User: The target is a DUF4176 domain-containing protein from Bacilli, possibly just one domain of it: MLLPVGSVVYLIDGNQKLVIVNRGAIVEQEGQEVYFDYLGGIFPEGLNLEQVYYFNQEDIDEVVFEGYHDEEEERVSRLIEKWKNTEGKNLPKGKTSVE
The starting binder is an antibody Fv: VH: QVQLQQSGAELVKPGASVKLSCKASGYTFTSSFMYWVKQRPGQGLEWIGEIDPEDGETNFNEKFKSKATLTVDKSSSTAYMQLSSLTSEDSAVYYCTRGRSFDYWGQGTLVTVSA VL: DIQMTQSPASLSVSVGETVTITCRASENVGRQLAWYQQKQGKSPQLLVYAADFLADGVPSRFSGSGSGTQYSLKINSLQSEDFGSYYCQHLSEGSRTFGGGTKLEIK

The predicted pose of the binder on its target:
């Protein structure tokens, strides 16, 4: 059920459009490995490695545009969901506004 | 938790103006647009307009551009809607709601315009 | 402006039945589509956003679907608390158009 790469969204409590550029990110947060559904860049500028945004589907307020998807994209999305429910289910989800 | 507390019911005469308030709590007021919606008795929902609390910028449904004025007070986390030149067509419940998907709604303010 | 045509205007159904409400947009709205429930005398509440994302706290018997110009809200195994009015909405910058609503009544 993940949105495709190339999707454009607003986050809850955010006024900046983001473009999804990666899915299924594992990062360190407060000394612990955590999972995020998405990595995004600022729309329309795109990915700037100094301005990356990690977030989850529940953080999304609006989907402005759904990215391109076909059978290949759908297969990858199903594999990520399967991983989340098996090998990844013990990995806690990250929180978008952690300081 | 997010709450939008609206001002009490208004009974007003035709030709007058009324200013409705919507006090927000439980989130950062300036990080989310505020929206206003009209519902006449027994009728559907009608979007009036929106305001960005950060800079006060507004957008309106064309039908309401000359009827409604939207403002905010950042220090009290309160949004306001003024309705002008009231007629019986303005008798309705007015809601404030936040977020682009309207995820939280105020309780509504009944405005009755009666001679 | 985008017009949202909602059908049916009303439905009379029994508890336990499955209900489908439809919403047709005058042009492609992609995922910029939401569904709201309004119980008698209460504020509307968000059920579904982004066409098929279930809002927090909404029971899983509710689901959204559709793309392009045709969208549906499905309620499986209707409960007594589900009666009321349902609205679809197209939402984009400067355009937040509601459908005409569907009143769901006890048979």
């Amino acid at each position: 059920m993940l949105l495709p790469v190339g999707s454009v969204v607003y986050l809850i409590d955010g006024n900046q459009k983001l473009v999804i550029v990666n899915r299924g990110a594992i990062v360190e947060q407060e000394g612990q490995e955590v999972y995020f559904d998405y990595l995004g860049g600022i729309f329309p500028e795109g990915l700037n490695l100094e301005q990356v945004y990690y977030f989850n589907q529940e953080d999304i307020d609006e989907v402005v545009f759904e990215g391109y998807h076909d059978e290949e994209e759908e297969r990858v999305s199903r594999l990520i969901e399967k991983w989340k429910n098996t090998e990844g289910k013990n990995l806690p989800k990250g929180k978008t506004s952690v300081e | 938790q997010v709450q939008l507390q609206q001002s009490g019911a208004e009974l007003v005469k035709p030709g007058a103006s009324v200013k409705l308030s919507c006090k927000a709590s439980g989130y950062t007021f300036t990080s989310s647009f505020m929206y206003w919606v009209k519902q006449r008795p027994g009728q559907g929902l009608e979007w009036i307009g929106e305001i960005d609390p950060e800079d006060g910028e507004t957008n309106f449904n064309e039908k309401f551009k000359s009827k409604a004025t939207l403002t905010v007070d950042k220090s009290s986390s309160t949004a306001y809607m003024q309705l002008s030149s009231l007629t019986s067509e303005d008798s309705a419940v007015y809601y404030c709601t936040r977020g682009r998907s309207f995820d939280y709604w105020g309780q509504g303010t009944l405005v009755t315009v009666s001679a | 402006d985008i017009q949202m045509t909602q059908s049916p205007a009303s439905l009379s159904v029994s508890v336990g039945e499955t209900v489908t409400i439809t919403c047709r947009a005058s042009e492609n709205v992609g995922r910029q589509l939401a569904w709201y429930q309004q119980k008698q005398g209460k504020s509307p509440q968000l059920l579904v956003y982004a066409a098929d994302f279930l809002a927090d706290g909404v029971p899983s018997r509710f689901s959204g679907s559709g793309s392009g110009t045709q969208y549906s809200l499905k309620i499986n195994s209707l409960q007594s608390e589900d009666f009321g009015s349902y609205y679809c909405q197209h939402l984009s910058e400067g355009s937040r158009t509601f459908g005409g609503g569907t009143k769901l009544e006890i048979k």
Where does it sit?

Model: It covers a loop running from target Ile12 to Asn15 and an acid-rich stretch from Gln57 to Glu66, along with Leu3 and Tyr10. The heavy chain meets the loop, the light chain follows the acidic stretch, and CDR-H3 reaches both. Numbering is sequential along each chain, not by an antibody scheme. All structures and binding effects here are model predictions, and experiments might show otherwise.

User: What does light L91F do?

Model: Predicted binding is improved, and this variant becomes the running best. Both side chains rest against target Glu62 from CDR-L3, so the larger ring may simply fill that space better. The gain comes despite heavy Ser31 and Ser101 losing hydrogen bonds to the target backbone, and heavy Phe33 leaving target Asn15.

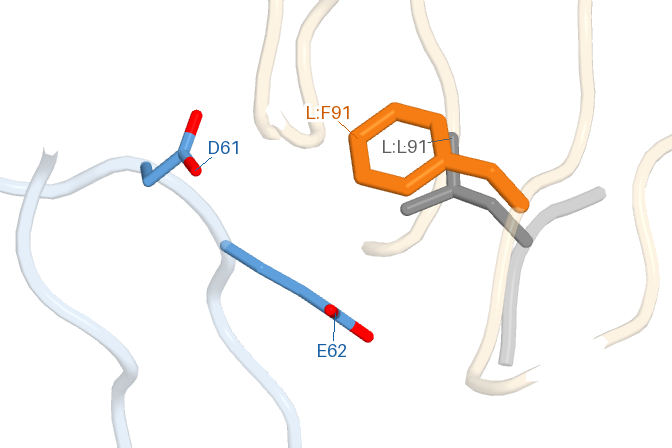
Light L91F beside target Asp61 and Glu62, with the old side chain gray, the new one orange and target residues blue. Each close-up shows one of several predicted models, with close polar atoms joined by dashes; the text counts only contacts that most of the models share.

User: And heavy S31N?

Model: It is predicted to be tolerated, with no clear gain, so the running best stays. Asparagine lies against target Asp13 just as serine does, suggesting that either small polar residue suits this CDR-H1 position.

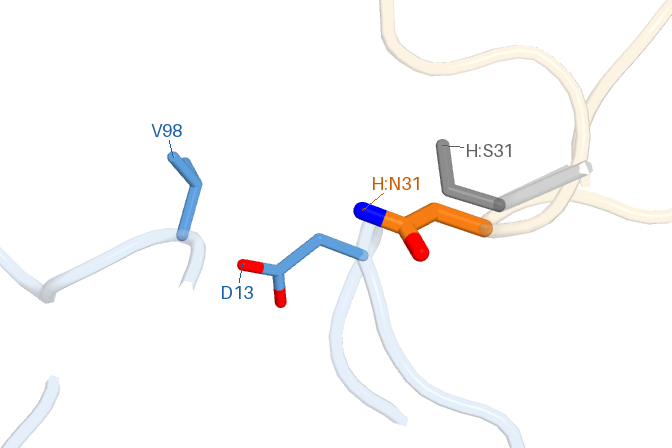
Heavy S31N with target Asp13 and Val98.

User: How does light R31I fare?

Model: Predicted affinity is far lower, and the complex can no longer be placed reliably. In CDR-L1, Arg31 lies across target Leu3, Val63 and Glu66 and forms a salt bridge with Glu66. Isoleucine keeps some hydrophobic surface but probably lacks the necessary reach and charge.

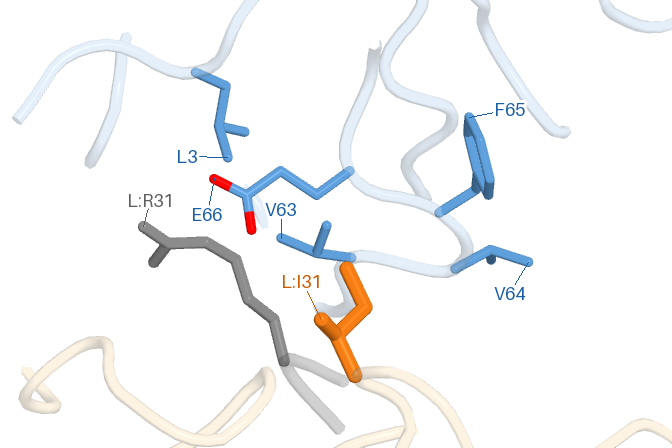
Light R31I with target Leu3, Val63, Val64, Phe65 and Glu66.

User: What about heavy P53S + light Q32I + light F53N?

Model: The combination underperforms badly in silico, leaving the binding geometry uncertain. In the running best, heavy Pro53 has no lasting target contact. Light Gln32 hydrogen-bonds to target Glu62 and touches Val64, while light Phe53 covers Leu3, Gln57 and Val63. Losing the hydrogen bond or the aromatic cover could matter, but the mutations cannot be judged separately.

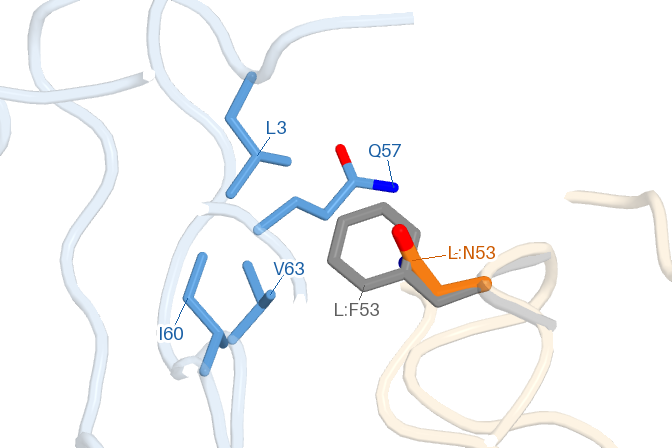
Light F53N, laid onto the earlier design's pose, with target Leu3, Gln57, Ile60 and Val63.

User: What happens with heavy D52E?

Model: Predicted binding is essentially unchanged, and the mutation is not kept. Asp52 in CDR-H2 makes no steady contact, whereas the longer glutamate reaches target Asn15. That new hydrogen bond brings no evident benefit.

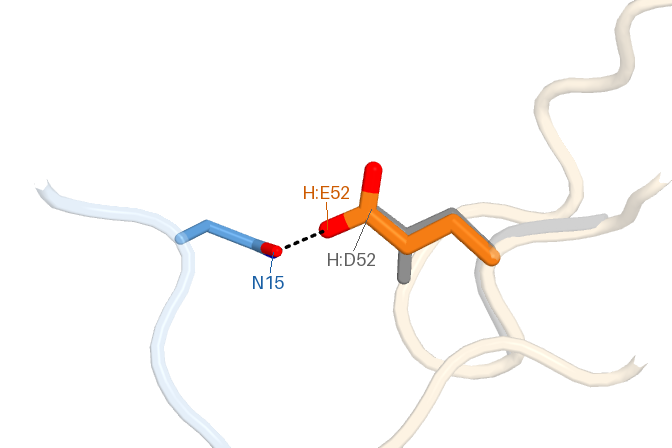
Heavy D52E with target Asn15.

User: And light F91K?

Model: This is predicted to be highly damaging, with no dependable arrangement of the complex. Lysine might seem a natural partner for target Glu62, but Phe91 meets that residue through packing. A flexible, charged chain is probably a poor substitute for the ring.

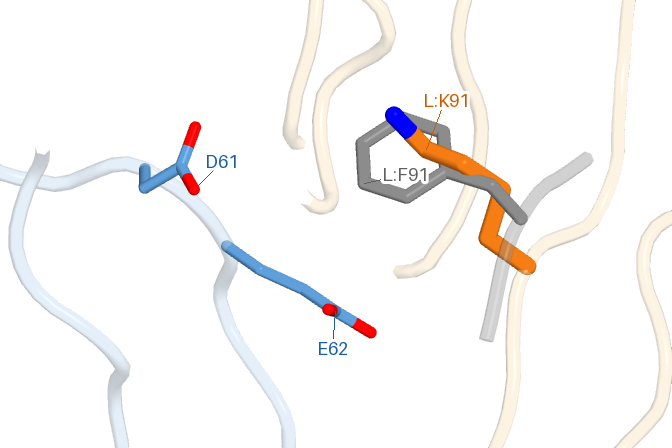
Light F91K with target Asp61 and Glu62.

User: What does heavy G99K do?

Model: Predicted binding is sharply reduced, and the Fv's placement becomes unclear. Gly99 only grazes target Asp61, but it sits in CDR-H3 between heavy Arg98 and Arg100, which both engage the target. There may be no room for lysine, or the loop may need glycine's backbone freedom.

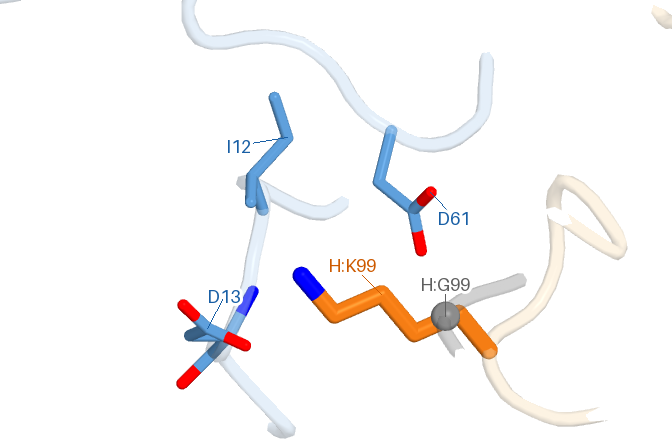
Heavy G99K with target Ile12, Asp13 and Asp61.

User: How about heavy S32D?

Model: It greatly underperforms in silico and yields no trustworthy binding mode. Ser32 in CDR-H1 hydrogen-bonds to target Asp13. Aspartate would put one carboxylate beside another, plausibly replacing attraction with repulsion.

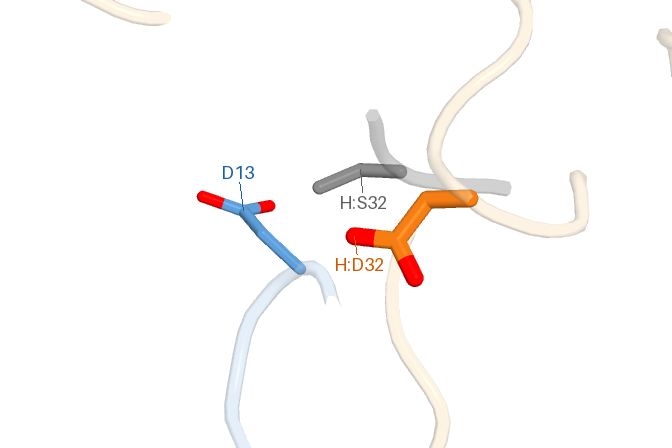
Heavy S32D with target Asp13.

User: What comes of heavy S32V + light R31K + light Y49L?

Model: Predicted affinity is much lower, and the contacts are unresolved. Valine lacks the hydroxyl that heavy Ser32 offers target Asp13. Lysine keeps light Arg31's charge but may not reproduce its fit against Leu3, Val63 and Glu66. Light Tyr49, a framework residue, skims target Gln57, Glu58, Ile60 and Asp61. Any of these mutations could contribute.

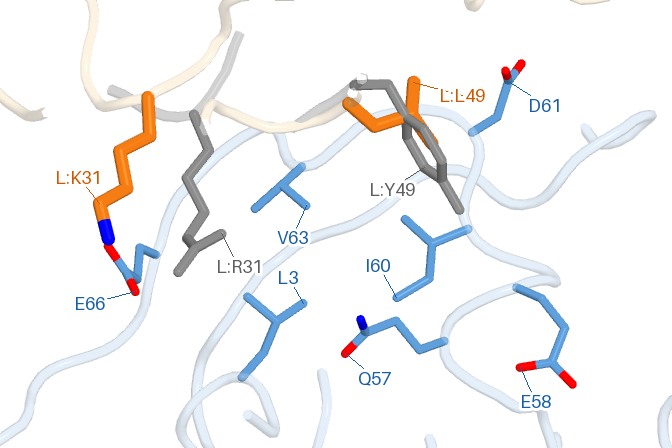
Light R31K and Y49L, laid onto the earlier design's pose, with target Leu3, Gln57, Glu58, Ile60, Asp61, Val63 and Glu66.

User: And light Y49L + A50S + F53L?

Model: Together they are predicted to be severely damaging, and the docking is again uncertain. They remove both aromatic rings from this stretch in and beside CDR-L2, and add a hydroxyl where Ala50 touches target Val63. Poorer coverage of the Leu3 and Val63 patch is plausible, though no single mutation can be blamed.

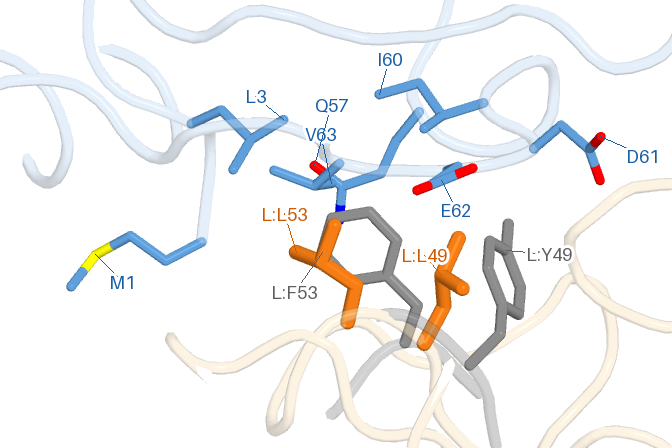
Light F53L and Y49L with target residues including Leu3, Gln57, Ile60 and Val63.

User: What about heavy D103A?

Model: Predicted binding is greatly improved, making this the running best, with light Phe91 retained. Asp103 in CDR-H3 has no steady contact beforehand, and alanine only brushes target Ile12. However, the starting design places Asp103 near target Asp61, so removing its charge may ease repulsion.

CDR-H1 also resettles. Heavy Ser31 regains its backbone hydrogen bond with target Gly14, Phe33 returns to Asn15, and Ser32 bonds to the Ile12 backbone instead of Asp13. Meanwhile, heavy Arg100 loses its salt bridge with Glu62.

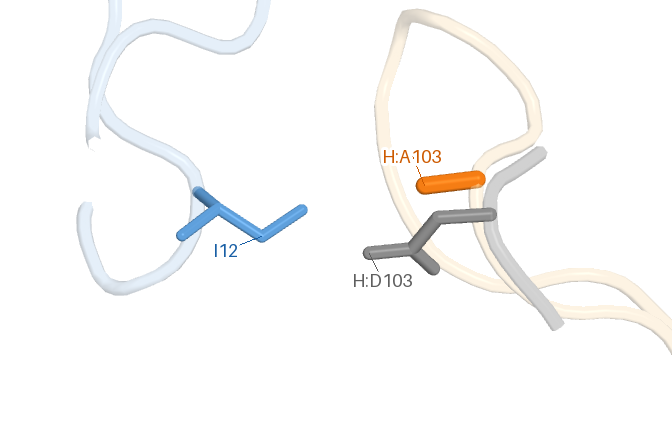
Heavy D103A with target Ile12.

User: How does light F53L fare alone?

Model: Predicted affinity drops steeply, and no reliable complex emerges. Phe53 rests on target Leu3 and Gln57 in the running best. Leucine is also hydrophobic, so the ring's size and flat face are probably what count.

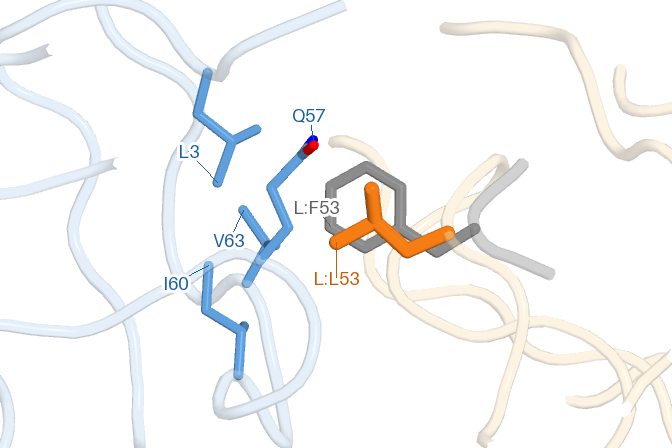
Light F53L with target Leu3, Gln57, Ile60 and Val63.

User: What about heavy S31N + D52E + D55N?

Model: This variant outperforms in silico, and all three mutations enter the running best. Asn31 keeps serine's contacts with target Asp13 and Gly14, Glu52 grazes Asn15 as aspartate does, and position 55 has no steady contact either way. Heavy Thr30 gains a backbone hydrogen bond to Asn15, while heavy Arg100 loses its bond to that residue.

D55N removes a negative charge, which could suit an acidic target. Still, it is not tested alone, and the other two were neutral on an earlier background, so the credit belongs to the set.

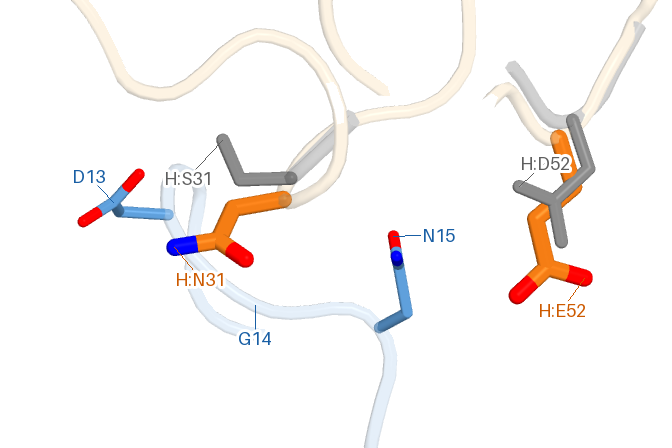
Heavy S31N and D52E with target Asp13, Gly14 and Asn15.

User: And the reversal, heavy E52D?

Model: It is predicted to be tolerated, with little difference, so Glu52 stays. Both acids make only glancing contact with target Asn15, and their length seems unimportant.

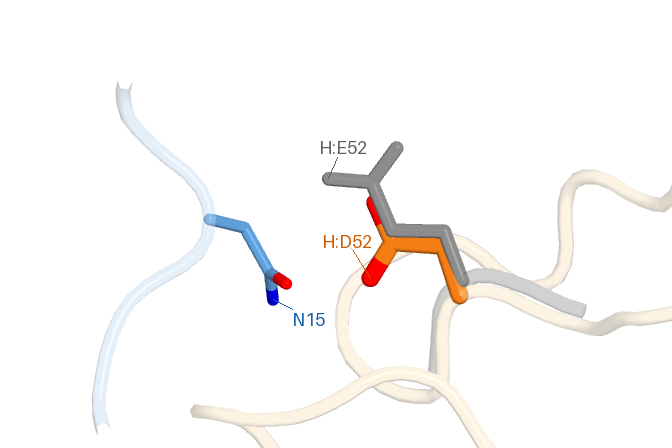
Heavy E52D with target Asn15.

User: What does light F91L do on this background?

Model: Predicted binding is reduced, so Phe91 remains. Leucine still touches target Glu62. Light Arg96 even gains a salt bridge to Glu62, and heavy Ser101 trades packing against target Asp61 for a hydrogen bond to its backbone. Those polar gains apparently fail to make up for the ring.

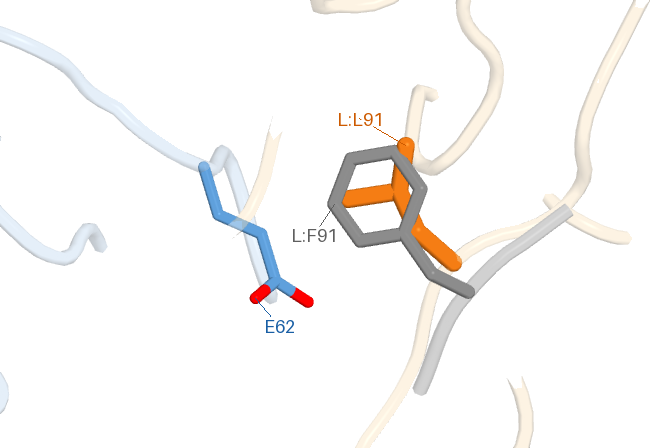
Light F91L with target Glu62.

User: And heavy R100H?

Model: It is predicted to be strongly damaging. Histidine keeps arginine's contacts with target Tyr10, Asp61 and Glu62, including the backbone hydrogen bond to Asp61. Elsewhere, heavy Ser32 and Arg98 lose their hold on target Ile12, while heavy Ser101 and light Tyr49 gain bonds to the Asp61 and Ile60 backbones. The local contacts do not explain the drop, though that shift or the loss of positive charge might.

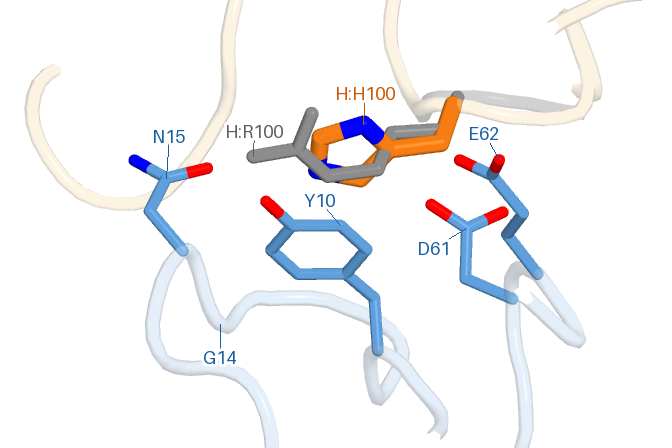
Heavy R100H with target Tyr10, Gly14, Asn15, Asp61 and Glu62.

User: Which design comes out best overall?

Model: The one carrying heavy S31N + D52E + D55N + D103A and light L91F. Its predicted binding is far better than the starting design's, and its interface is modelled with confidence.
Its sequence is: VH: QVQLQQSGAELVKPGASVKLSCKASGYTFTNSFMYWVKQRPGQGLEWIGEIEPENGETNFNEKFKSKATLTVDKSSSTAYMQLSSLTSEDSAVYYCTRGRSFAYWGQGTLVTVSA VL: DIQMTQSPASLSVSVGETVTITCRASENVGRQLAWYQQKQGKSPQLLVYAADFLADGVPSRFSGSGSGTQYSLKINSLQSEDFGSYYCQHFSEGSRTFGGGTKLEIK

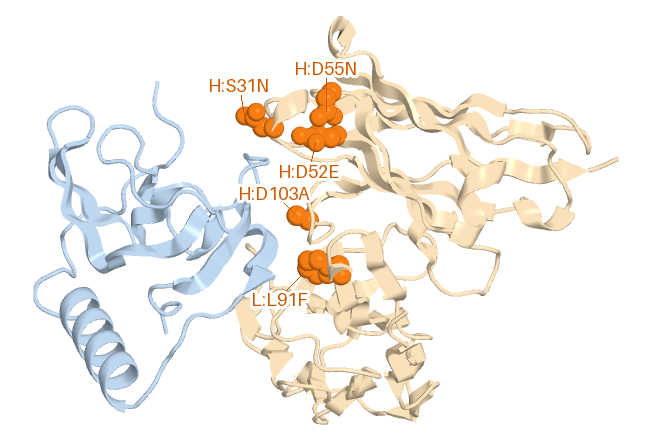
The whole final complex, with the target pale blue, the binder pale orange and side chains that differ from the start as orange spheres.

User: So what does this target want from a binder?

Model: The predictions favor positive charge at specific places: heavy Arg98 paired with target Asp13, light Arg31 paired with Glu66, and heavy Arg100 lying across Tyr10, Asp61 and Glu62. They favor aromatic rings at light 53, over Leu3 and Gln57, and at light 91, against Glu62.

Small residues suit the positions around the target loop and Asp61: serine at heavy 32, glycine at heavy 99 and alanine at heavy 103. Heavy Ser101 and light Gln32 supply hydrogen bonds to Asp61 and Glu62, though neither is tested alone. Heavy 31 accepts serine or asparagine, and heavy 52 accepts either acid.

The predictions argue against aspartate at heavy 32 or 103, leucine in place of either ring, and replacing light Arg31 with isoleucine or heavy Arg100 with histidine. They also disfavor lysine at heavy 99 and light 91, so even on this acidic surface, added positive charge seems to need the right fit.